# Nanobody designs against a glutaredoxin domain-containing protein from Blepharisma stoltei

Target sequence: MGCYCSGEDRHSDFHGCVNPFVQVVNDQIKEYDVIIYSKSKDEKSFEAKNLLRKYSIAFEYFELDKLNDDNQVHCVLVELTEKRHPPYIFINGKFWGGIVELQKGLESGEIKALLA

Starting nanobody, numbered sequentially along the chain: EVQLVESGGGLVQPGGSLRLSCAASGFTFENAKMAWFRQAPGKEREGVSGIVIKFGFTYYADSVKGRFTISSDNAKNTVYLQMNSLRPEDTAVYYCARVDTPRGGDLDEENFEYWGKGTLVTVSS

Predicted starting complex, target first:
């Protein structure tokens, strides 16, 4: 008996139902300096991980398609970020964006300054 | 020292169930990321399922998703793998593994530092 939403659109039932993963996702975002929520076989997700490796930045990641959660974690991320598709990149507890925002922040040195 | 001791392996018929246990000691259990791996004869070891203990956050290989469930009992410092709807291709030695540093959330054995000795699961008529 859990809340759910469509994997393709934000479609939710708000009538007294709370996504059971809201707290754990928020706690994870605060726990790690850099965390990516990704999908396996997603090209942009792969690029984001490789870009962080190129800059020698430690990160944690979880693949949404490897979770047995009825897509509930993905739904939390869509609600938090208003971004529909992975990757979802969080730095120092704040949503940074996807691959484009990551690349800009790395090239500018802003991300490294934040992690120093 | 870190010790991981698997148990619960055995012979079971196809469609049957088995529950593996991994008793852990020598580290702060709550901070661990733990996983089950398996190795069938003549094959490379592969990831099965993982759990981030602190959050109860679980993930699964595609081949077992929906059939296997990883869980923990933090009071007993023990991780479990409940294996349902077993198939002959699930026959393998099952290993418990642990890492305590960020190395990614996937089931790549390179990311795991400590390993148990394994427990044999045979699924056969």
């Amino acid at each position: 008996m859990g809340c759910y939403c469509s994997g393709e659109d934000r479609h939710s039932d708000f009538h007294g139902c709370v996504n059971p993963f809201v707290q754990v996702v928020n706690d994870q975002i605060k726990e790690y300096d850099v965390i990516i929520y990704s999908k396996s076989k997603d090209e942009k997700s792969f690029e984001a991980k490789n870009l962080l490796r190129k800059y020698s930045i430690a990160f944690e990641y979880f693949e949404l398609d490897k979770l047995n959660d009825d897509n509930q974690v993905h739904c939390v991320l869509v609600e938090l970020t208003e971004k529909r598709h992975p990757p979802y990149i969080f730095i120092n507890g704040k949503f940074w964006g996807g691959i484009v925002e990551l690349q800009k922040g790395l090239e500018s040195g802003e991300i490294k300054a934040l992690l120093a | 020292e870190v010790q991981l001791v698997e148990s619960g392996g055995g012979l079971v018929q196809p469609g049957g169930s088995l529950r593996l246990s991994c008793a852990a000691s020598g580290f702060t259990f709550e901070n661990a990321k733990m996983a089950w791996f398996r190795q069938a004869p003549g094959k490379e070891r592969e990831g099965v399922s993982g759990i981030v203990i602190k959050f109860g956050f679980t993930y699964y290989a595609d081949s077992v998703k929906g059939r296997f469930t990883i869980s923990s009992d933090n009071a007993k410092n023990t991780v479990y793998l409940q294996m349902n709807s077993l198939r002959p291709e699930d026959t393998a030695v099952y290993y418990c593994a642990r890492v305590d540093t960020p190395r990614g959330g996937d089931l790549d054995e390179e990311n795991f530092e400590y390993w148990g000795k394994g427990t044999l699961v045979t699924v056969s008529s």

All structures and binding outcomes described here were computed rather than measured.

## F55Q+P102F

Once F55Q+P102F was in the sequence, predicted affinity was far lower than that of the starting nanobody, which remained the reference, the best design so far. Phe55 in CDR2 had lain against the target's Val24, Asp27, Gln28, Glu31 and Tyr32, while Pro102 in CDR3 only grazed its Phe59 and Glu60. The variant could not be placed reliably on the target. Exchanging a broad ring for a flexible amide may have cost packing, although the added bulk at 102 could also have been responsible.

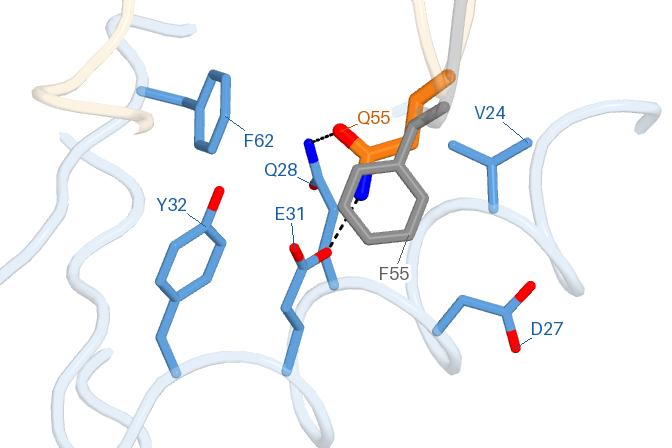
F55Q beside target residues Val24, Asp27, Gln28, Glu31 and Tyr32, with the old side chain gray, the new one orange and the target's residues blue. In every panel, a dashed line is a polar contact in that particular model; some don't hold up in repeat predictions, and the text doesn't count them.

## F57L+G105S

The F57L+G105S variant, modelled with the target, was seemingly a weaker binder and was set aside. Phe57 in CDR2 had rested on the target's Gln28, Phe62, Leu67 and Val73, a largely nonpolar patch, and Gly105 in CDR3 had brushed its Glu60 to Phe62 strand. No dependable binding position emerged. Branched leucine may have fitted the patch poorly, or serine may have restricted a loop that needed glycine's freedom.

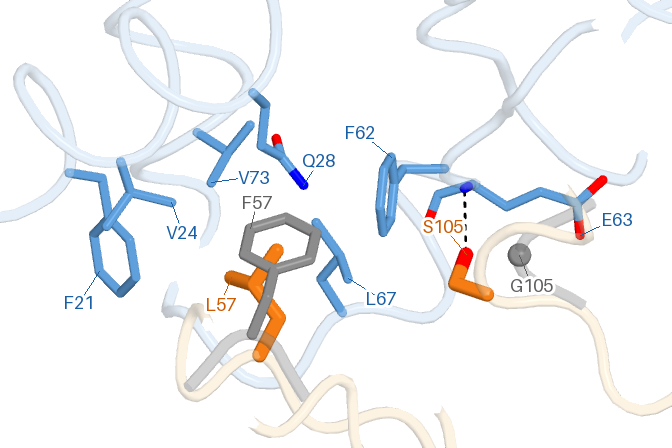
F57L+G105S with target residues Gln28, Phe62, Leu67 and Val73.

## K54F+F57H

Putting K54F+F57H into CDR2 made predicted affinity fall sharply, and the reference stood. The first replacement removed the charge with which Lys54 had formed a salt bridge to the target's Glu31. The second offered a polar ring to the target's Phe62, Leu67 and Val73. Either could explain the result, but the modelled complex was too uncertain to distinguish them.

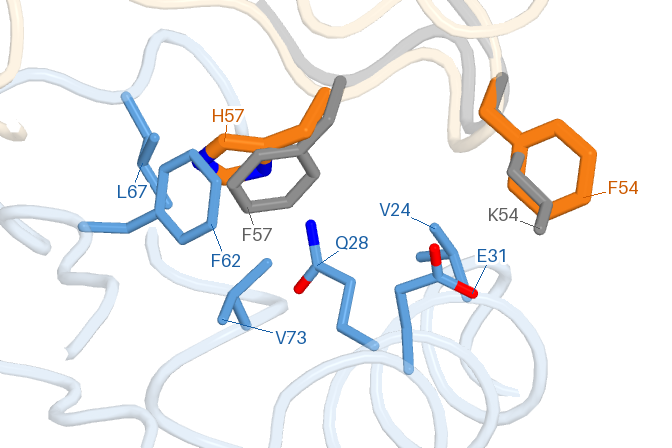
K54F+F57H laid onto the earlier design's pose, near target residues Glu31, Phe62, Leu67 and Val73.

## K33E+P102I

The predicted affinity of K33E+P102I rose above the reference, and this design took its place. In CDR1, Glu33 made no lasting contact where Lys33 had formed a salt bridge with the target's Glu60. In CDR3, however, Ile102 went well beyond proline's glancing touch, packing against the target's Tyr32, Glu60 and Phe62 and forming a backbone hydrogen bond with its Tyr61. Proline lacks an amide hydrogen, so its removal plausibly helped the loop pair with this strand, though neither replacement was tried alone.

Contacts shifted elsewhere too. The binder's Phe57 reached the target's Phe21 and Val24, and its Thr58 paired backbones with Asn68, while its Tyr59, Tyr60 and Asp62 lost their hold on the target's Lys66.

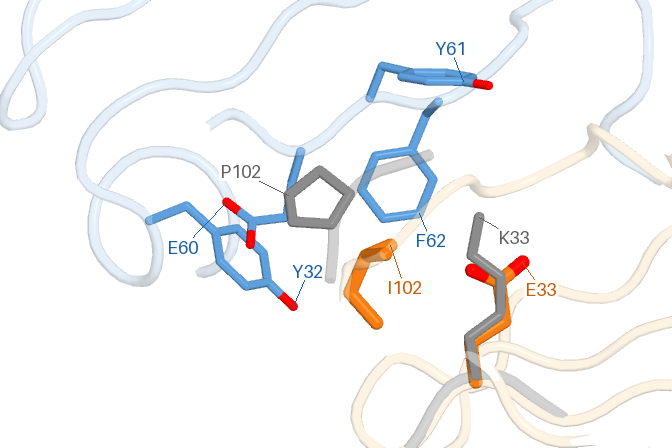
K33E+P102I with target residues Tyr32, Glu60, Tyr61 and Phe62, the old binder laid onto the new pose.

## T58Y+T101N

With T58Y+T101N in the sequence, predicted affinity was much lower, and neither replacement was kept. Thr58 in CDR2 had bonded through its backbone to the target's Asn68, and Thr101 in CDR3 had leaned on its Glu60. The variant had no well-defined pose. Both replacements removed a beta-branched residue, a type that favors extended backbone, so the loops may have lost a useful shape.

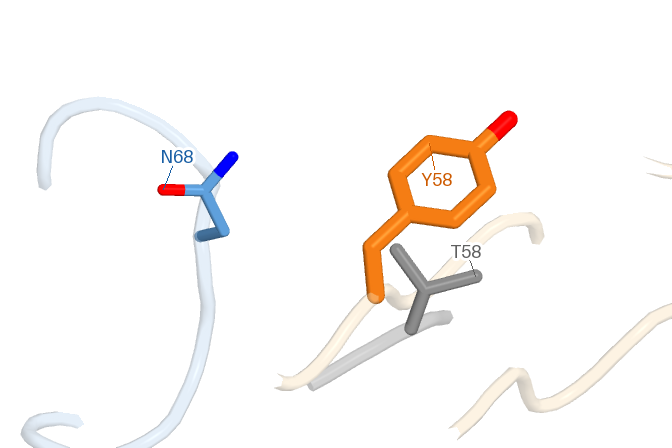
T58Y beside the target's Asn68.

## F55W+R103V

Modelled in complex with the target, F55W+R103V appeared a far stronger binder and became the reference. Trp55 in CDR2 kept phenylalanine's contacts with the target's Asp27, Gln28, Glu31 and Tyr32, exchanged Val24 for Phe62, and added a hydrogen bond to Tyr32. The binder's Phe57 meanwhile left Gln28.

In CDR3, Val103 packed on the target's Tyr61 as arginine had, but without placing a positive charge near its Arg53. A larger ring able to donate a hydrogen bond and relief from repulsion could both have contributed.

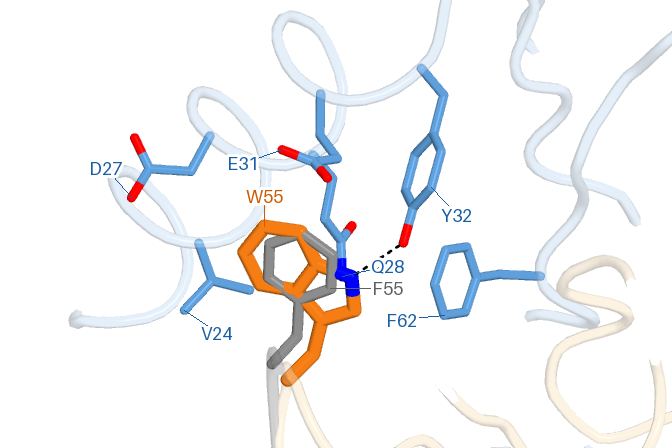
F55W among target residues Val24, Asp27, Gln28, Glu31, Tyr32 and Phe62.

## D106S+N111D

When D106S+N111D was put into CDR3, predicted affinity fell, and the design was dropped. Asp106 had packed against and hydrogen-bonded to the target's Tyr61, despite lying near the like charge of its Glu63. Ser106 only skimmed both. Asp111 formed a hydrogen bond to Tyr61, which asparagine had hardly reached, and the binder's Ile102 gained a backbone bond to Glu60. These gains apparently did not replace what Asp106 had supplied.

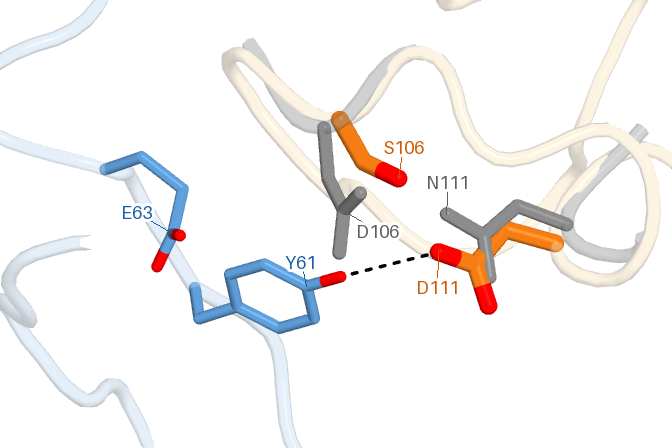
D106S+N111D with target residues Tyr61 and Glu63.

## Y59R+I102S

The Y59R+I102S variant's predicted affinity sank far below the reference, which was retained. Tyr59 in CDR2 had only brushed the target's Lys66, whereas Ile102 in CDR3 had nestled against its Tyr32, Glu60 and Phe62. No reliable complex was obtained. Serine was probably too small and polar to stand in for isoleucine, and arginine may also have been repelled by Lys66.

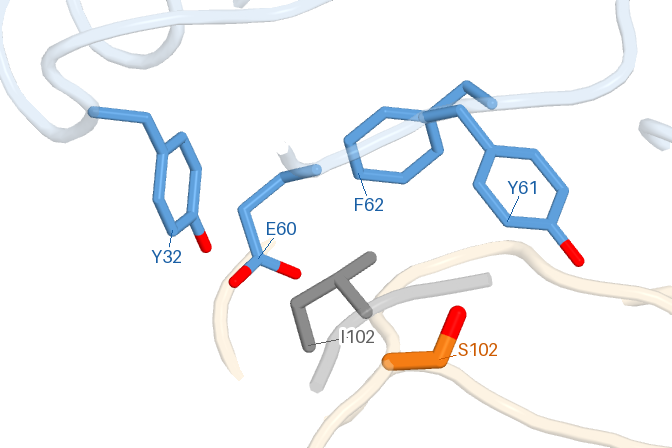
I102S with target residues Tyr32, Glu60, Tyr61 and Phe62.

## E30S+W55F

Once E30S+W55F was introduced, predicted affinity was far lower, so the reference kept Glu30 and Trp55. Position 30 in CDR1 made no steady contact with either side chain. Phe55 in CDR2 regained the target's Val24 but gave up Phe62 and the hydrogen bond to Tyr32. Because Val103 was still present, the result suggested that tryptophan had mattered in the earlier gain, although an indirect effect of Ser30 could not be excluded.

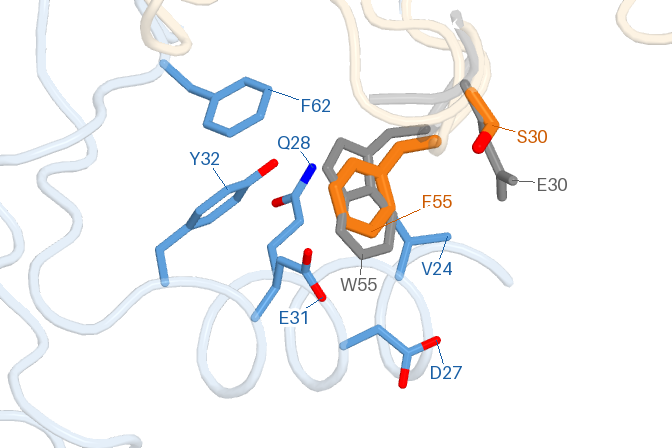
E30S+W55F with target residues Val24, Gln28, Tyr32 and Phe62.

## T101S+G105L

In the modelled complex, T101S+G105L was seemingly a much weaker binder and was not carried forward. Both CDR3 positions touched the target only lightly: 101 near Glu60 throughout, and 105 moving from Glu63 and Lys66 to Lys66 and Leu67. More telling, the binder's Ile102 lost its packing on Tyr32 and its backbone bond to Tyr61. The loop had probably been displaced, and new contacts from the binder's Phe57 to Gln28 and Tyr59 to Lys66 did not compensate.

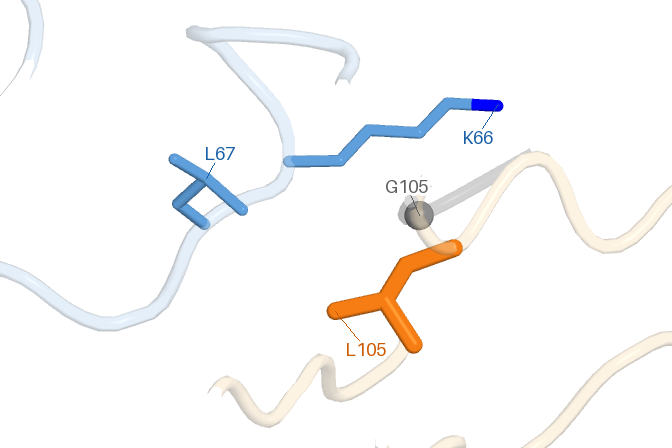
G105L near target residues Lys66 and Leu67.

## K54N+F57Y

Placing K54N+F57Y in CDR2 lowered predicted affinity steeply, leaving the reference unchanged. Neutral asparagine could not reproduce the salt bridge from Lys54 to the target's Glu31. Tyrosine added a hydroxyl to a ring that had been surrounded by the target's nonpolar Phe21, Val24, Phe62, Leu67 and Val73. The pose was uncertain and, as with K54F+F57H, lost charge could not be separated from added polarity.

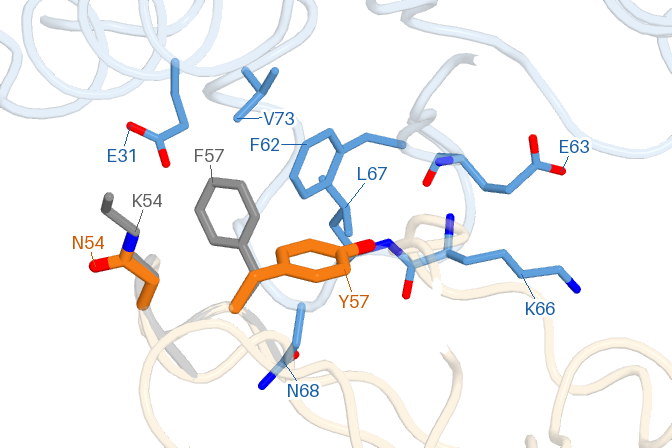
K54N+F57Y laid onto the earlier design's pose, near target residues Glu31, Phe62, Leu67 and Val73.

## K54R+G104K

The predicted affinity of K54R+G104K dropped far beneath the reference, and the design was discarded. Arg54 in CDR2 preserved the salt bridge to the target's Glu31. In CDR3, Lys104 formed another with Glu60 and packed on Tyr61 and Phe62, but lacked glycine's backbone bonds to Tyr61 and Glu63. The binder's Val52 and Trp55 also left Phe62, and its Ile102 left Tyr32, while its Tyr59 settled on Lys66 and Leu67. Close backbone pairing thus seemed worth more than an extra charge pair.

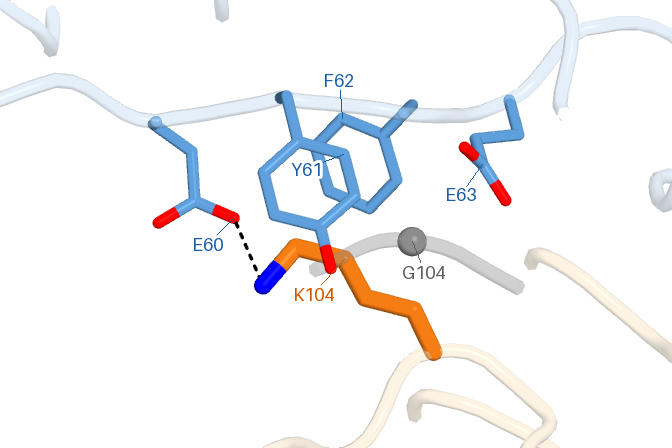
G104K beside target residues Glu60, Tyr61, Phe62 and Glu63.

## T58I+I102Q

After T58I+I102Q was made, predicted affinity was much lower, and the reference held. Ile58 in CDR2 kept the backbone bond to the target's Asn68. Gln102 in CDR3 kept isoleucine's partners and added a backbone bond to Glu60. The binder's Phe57 gained Gln28 and its Tyr59 gained Lys66 and Leu67, while Trp55 lost Phe62. These contacts hardly explained so large a decline, though holding a polar amide against the target's Tyr32 and Phe62 may have been costly.

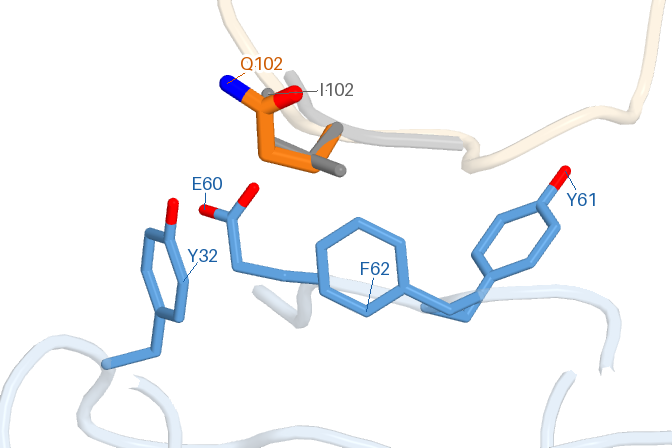
I102Q with target residues Tyr32, Glu60, Tyr61 and Phe62.

## G105I+D106R

The G105I+D106R variant appeared a far weaker binder when modelled with the target, and was abandoned. In CDR3, Gly105 had lain loosely by the target's Glu63 and Lys66, and Asp106 had hydrogen-bonded to its Tyr61. Arginine might have complemented Glu63, yet no convincing pose was found. Losing the aspartate's bond or stiffening the loop with isoleucine could have outweighed any attraction.

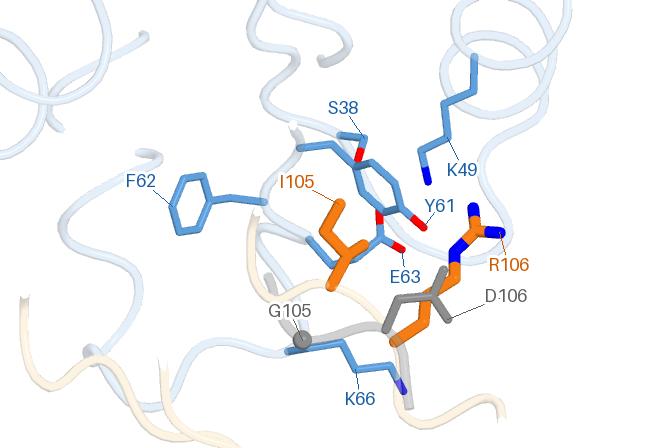
G105I+D106R laid onto the earlier design's pose, near target residues Tyr61, Glu63 and Lys66.

## F57M+V99A

Putting F57M+V99A into the binder raised predicted affinity, making this the new reference. Met57 in CDR2 stayed on the target's Phe62 and Leu67 but lost phenylalanine's contacts with Phe21, Val24 and Val73. Position 99 in CDR3 had no steady target contact before or after. The contacts therefore did not account for the gain. Flexible, unbranched methionine may have settled more easily into the patch, or alanine may have altered the loop from within.

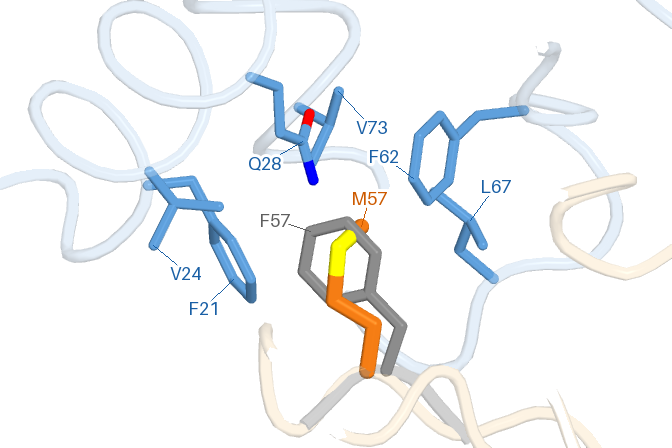
F57M with target residues Phe21, Val24, Phe62, Leu67 and Val73.

## W55L+M57F

The W55L+M57F variant's predicted affinity fell far short of the reference, and both CDR2 replacements were rejected. Trp55 had spanned the target's helix from Val24 to Glu31, reached Phe62 and hydrogen-bonded to Tyr32, while Met57 had covered Phe62 and Leu67. The variant could not be positioned with confidence. Since earlier designs had accommodated Phe57, the likelier cause was leucine, which offered neither tryptophan's breadth nor its hydrogen bond.

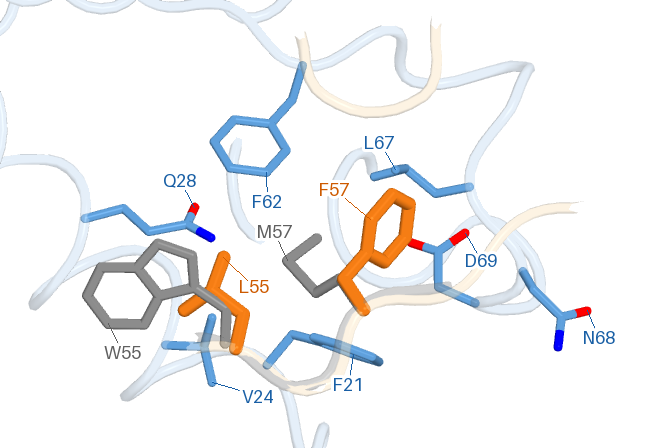
W55L+M57F laid onto the earlier design's pose, near target residues Val24, Gln28, Phe62 and Leu67.

## Y59H+G104W

Once Y59H+G104W was in place, predicted affinity was far lower, and the reference was kept. Tyr59 in CDR2 had made only slight contact with the target's Lys66, Leu67 and Asn68, whereas Gly104 in CDR3 had paired with the backbone of its Tyr61 and Glu63. No trustworthy pose resulted. As with lysine at 104, a large side chain probably obstructed the loop's approach to the strand.

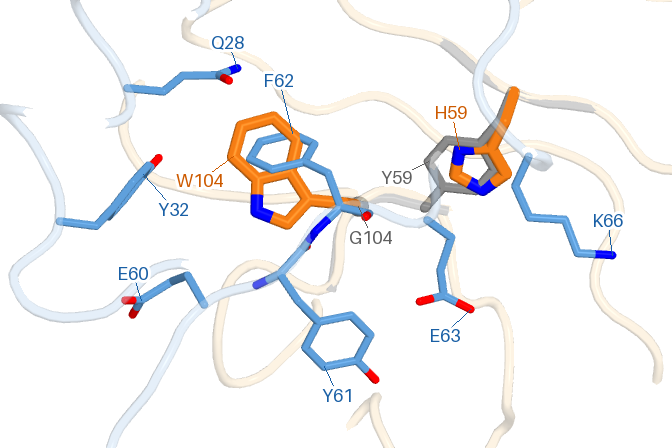
Y59H+G104W laid onto the earlier design's pose, near target residues Tyr61, Glu63 and Lys66.

## I102K+G105I

Modelled against the target, I102K+G105I was seemingly a much weaker binder and was not adopted. In CDR3, Lys102 merely grazed the target's Phe59, giving up isoleucine's packing and its backbone bond to Tyr61. Ile105 reached Phe62, which glycine had not, and the binder's Tyr59 packed on Lys66. However, its Val103 left Tyr61, and Gly104 lost both backbone bonds. A charge at 102, bulk at 105, or both had apparently peeled the loop from the strand.

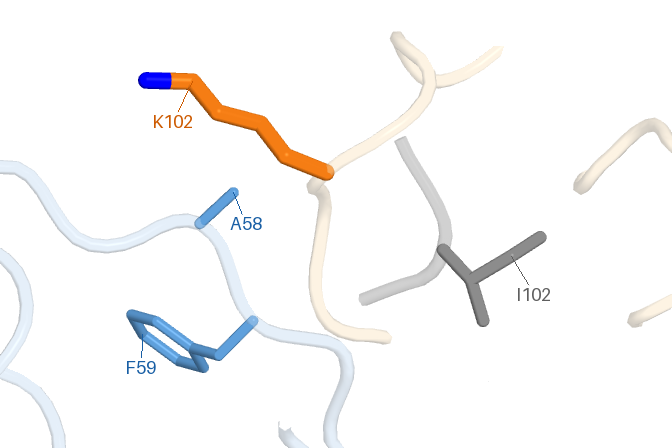
I102K near target residues Ala58 and Phe59, the old binder laid onto the new pose.

## The resulting design and the target's preferences

The best design overall was the reference established by F57M+V99A. It carried K33E+F55W+F57M+V99A+P102I+R103V, had a confidently modelled interface, and was predicted to bind far better than the starting nanobody.

Final sequence: EVQLVESGGGLVQPGGSLRLSCAASGFTFENAEMAWFRQAPGKEREGVSGIVIKWGMTYYADSVKGRFTISSDNAKNTVYLQMNSLRPEDTAVYYCARADTIVGGDLDEENFEYWGKGTLVTVSS

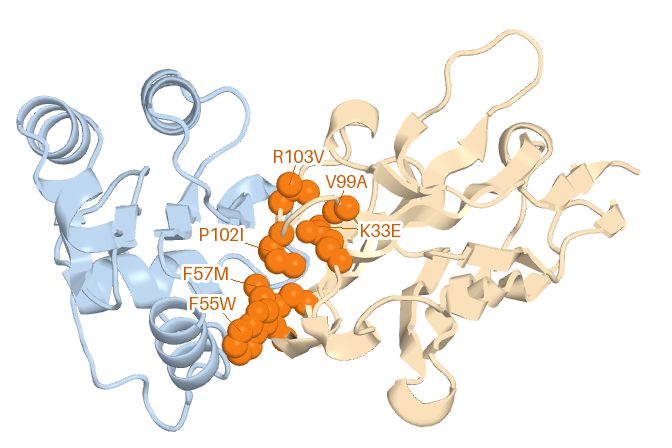
The final complex, with the target pale blue, the binder pale orange and side chains that differ from the start as orange spheres.

Although replacements were always made in pairs, the predictions favored a consistent arrangement around the target's Tyr32 and Phe62. In CDR2, they favored tryptophan at 55 for broad packing and a hydrogen bond to Tyr32, with nonpolar Val52 and Met57 covering Phe62. Lys54 supplied a positive charge for the target's Glu31, and Thr58 paired with the backbone of its Asn68.

In CDR3, they favored close pairing with the target's Glu60 to Glu63 strand. This involved hydrophobic isoleucine at 102, uncharged valine at 103, glycines at 104 and 105, and an aspartate at 106 bonded to the target's Tyr61.

The predictions argued against smaller side chains at binder position 55, polar rings at 57, polar or charged residues at 102, and added bulk at 104 or 105. Extra contacts or salt bridges were not favored when they came at the expense of backbone pairing or the packing around the target's Tyr32 and Phe62.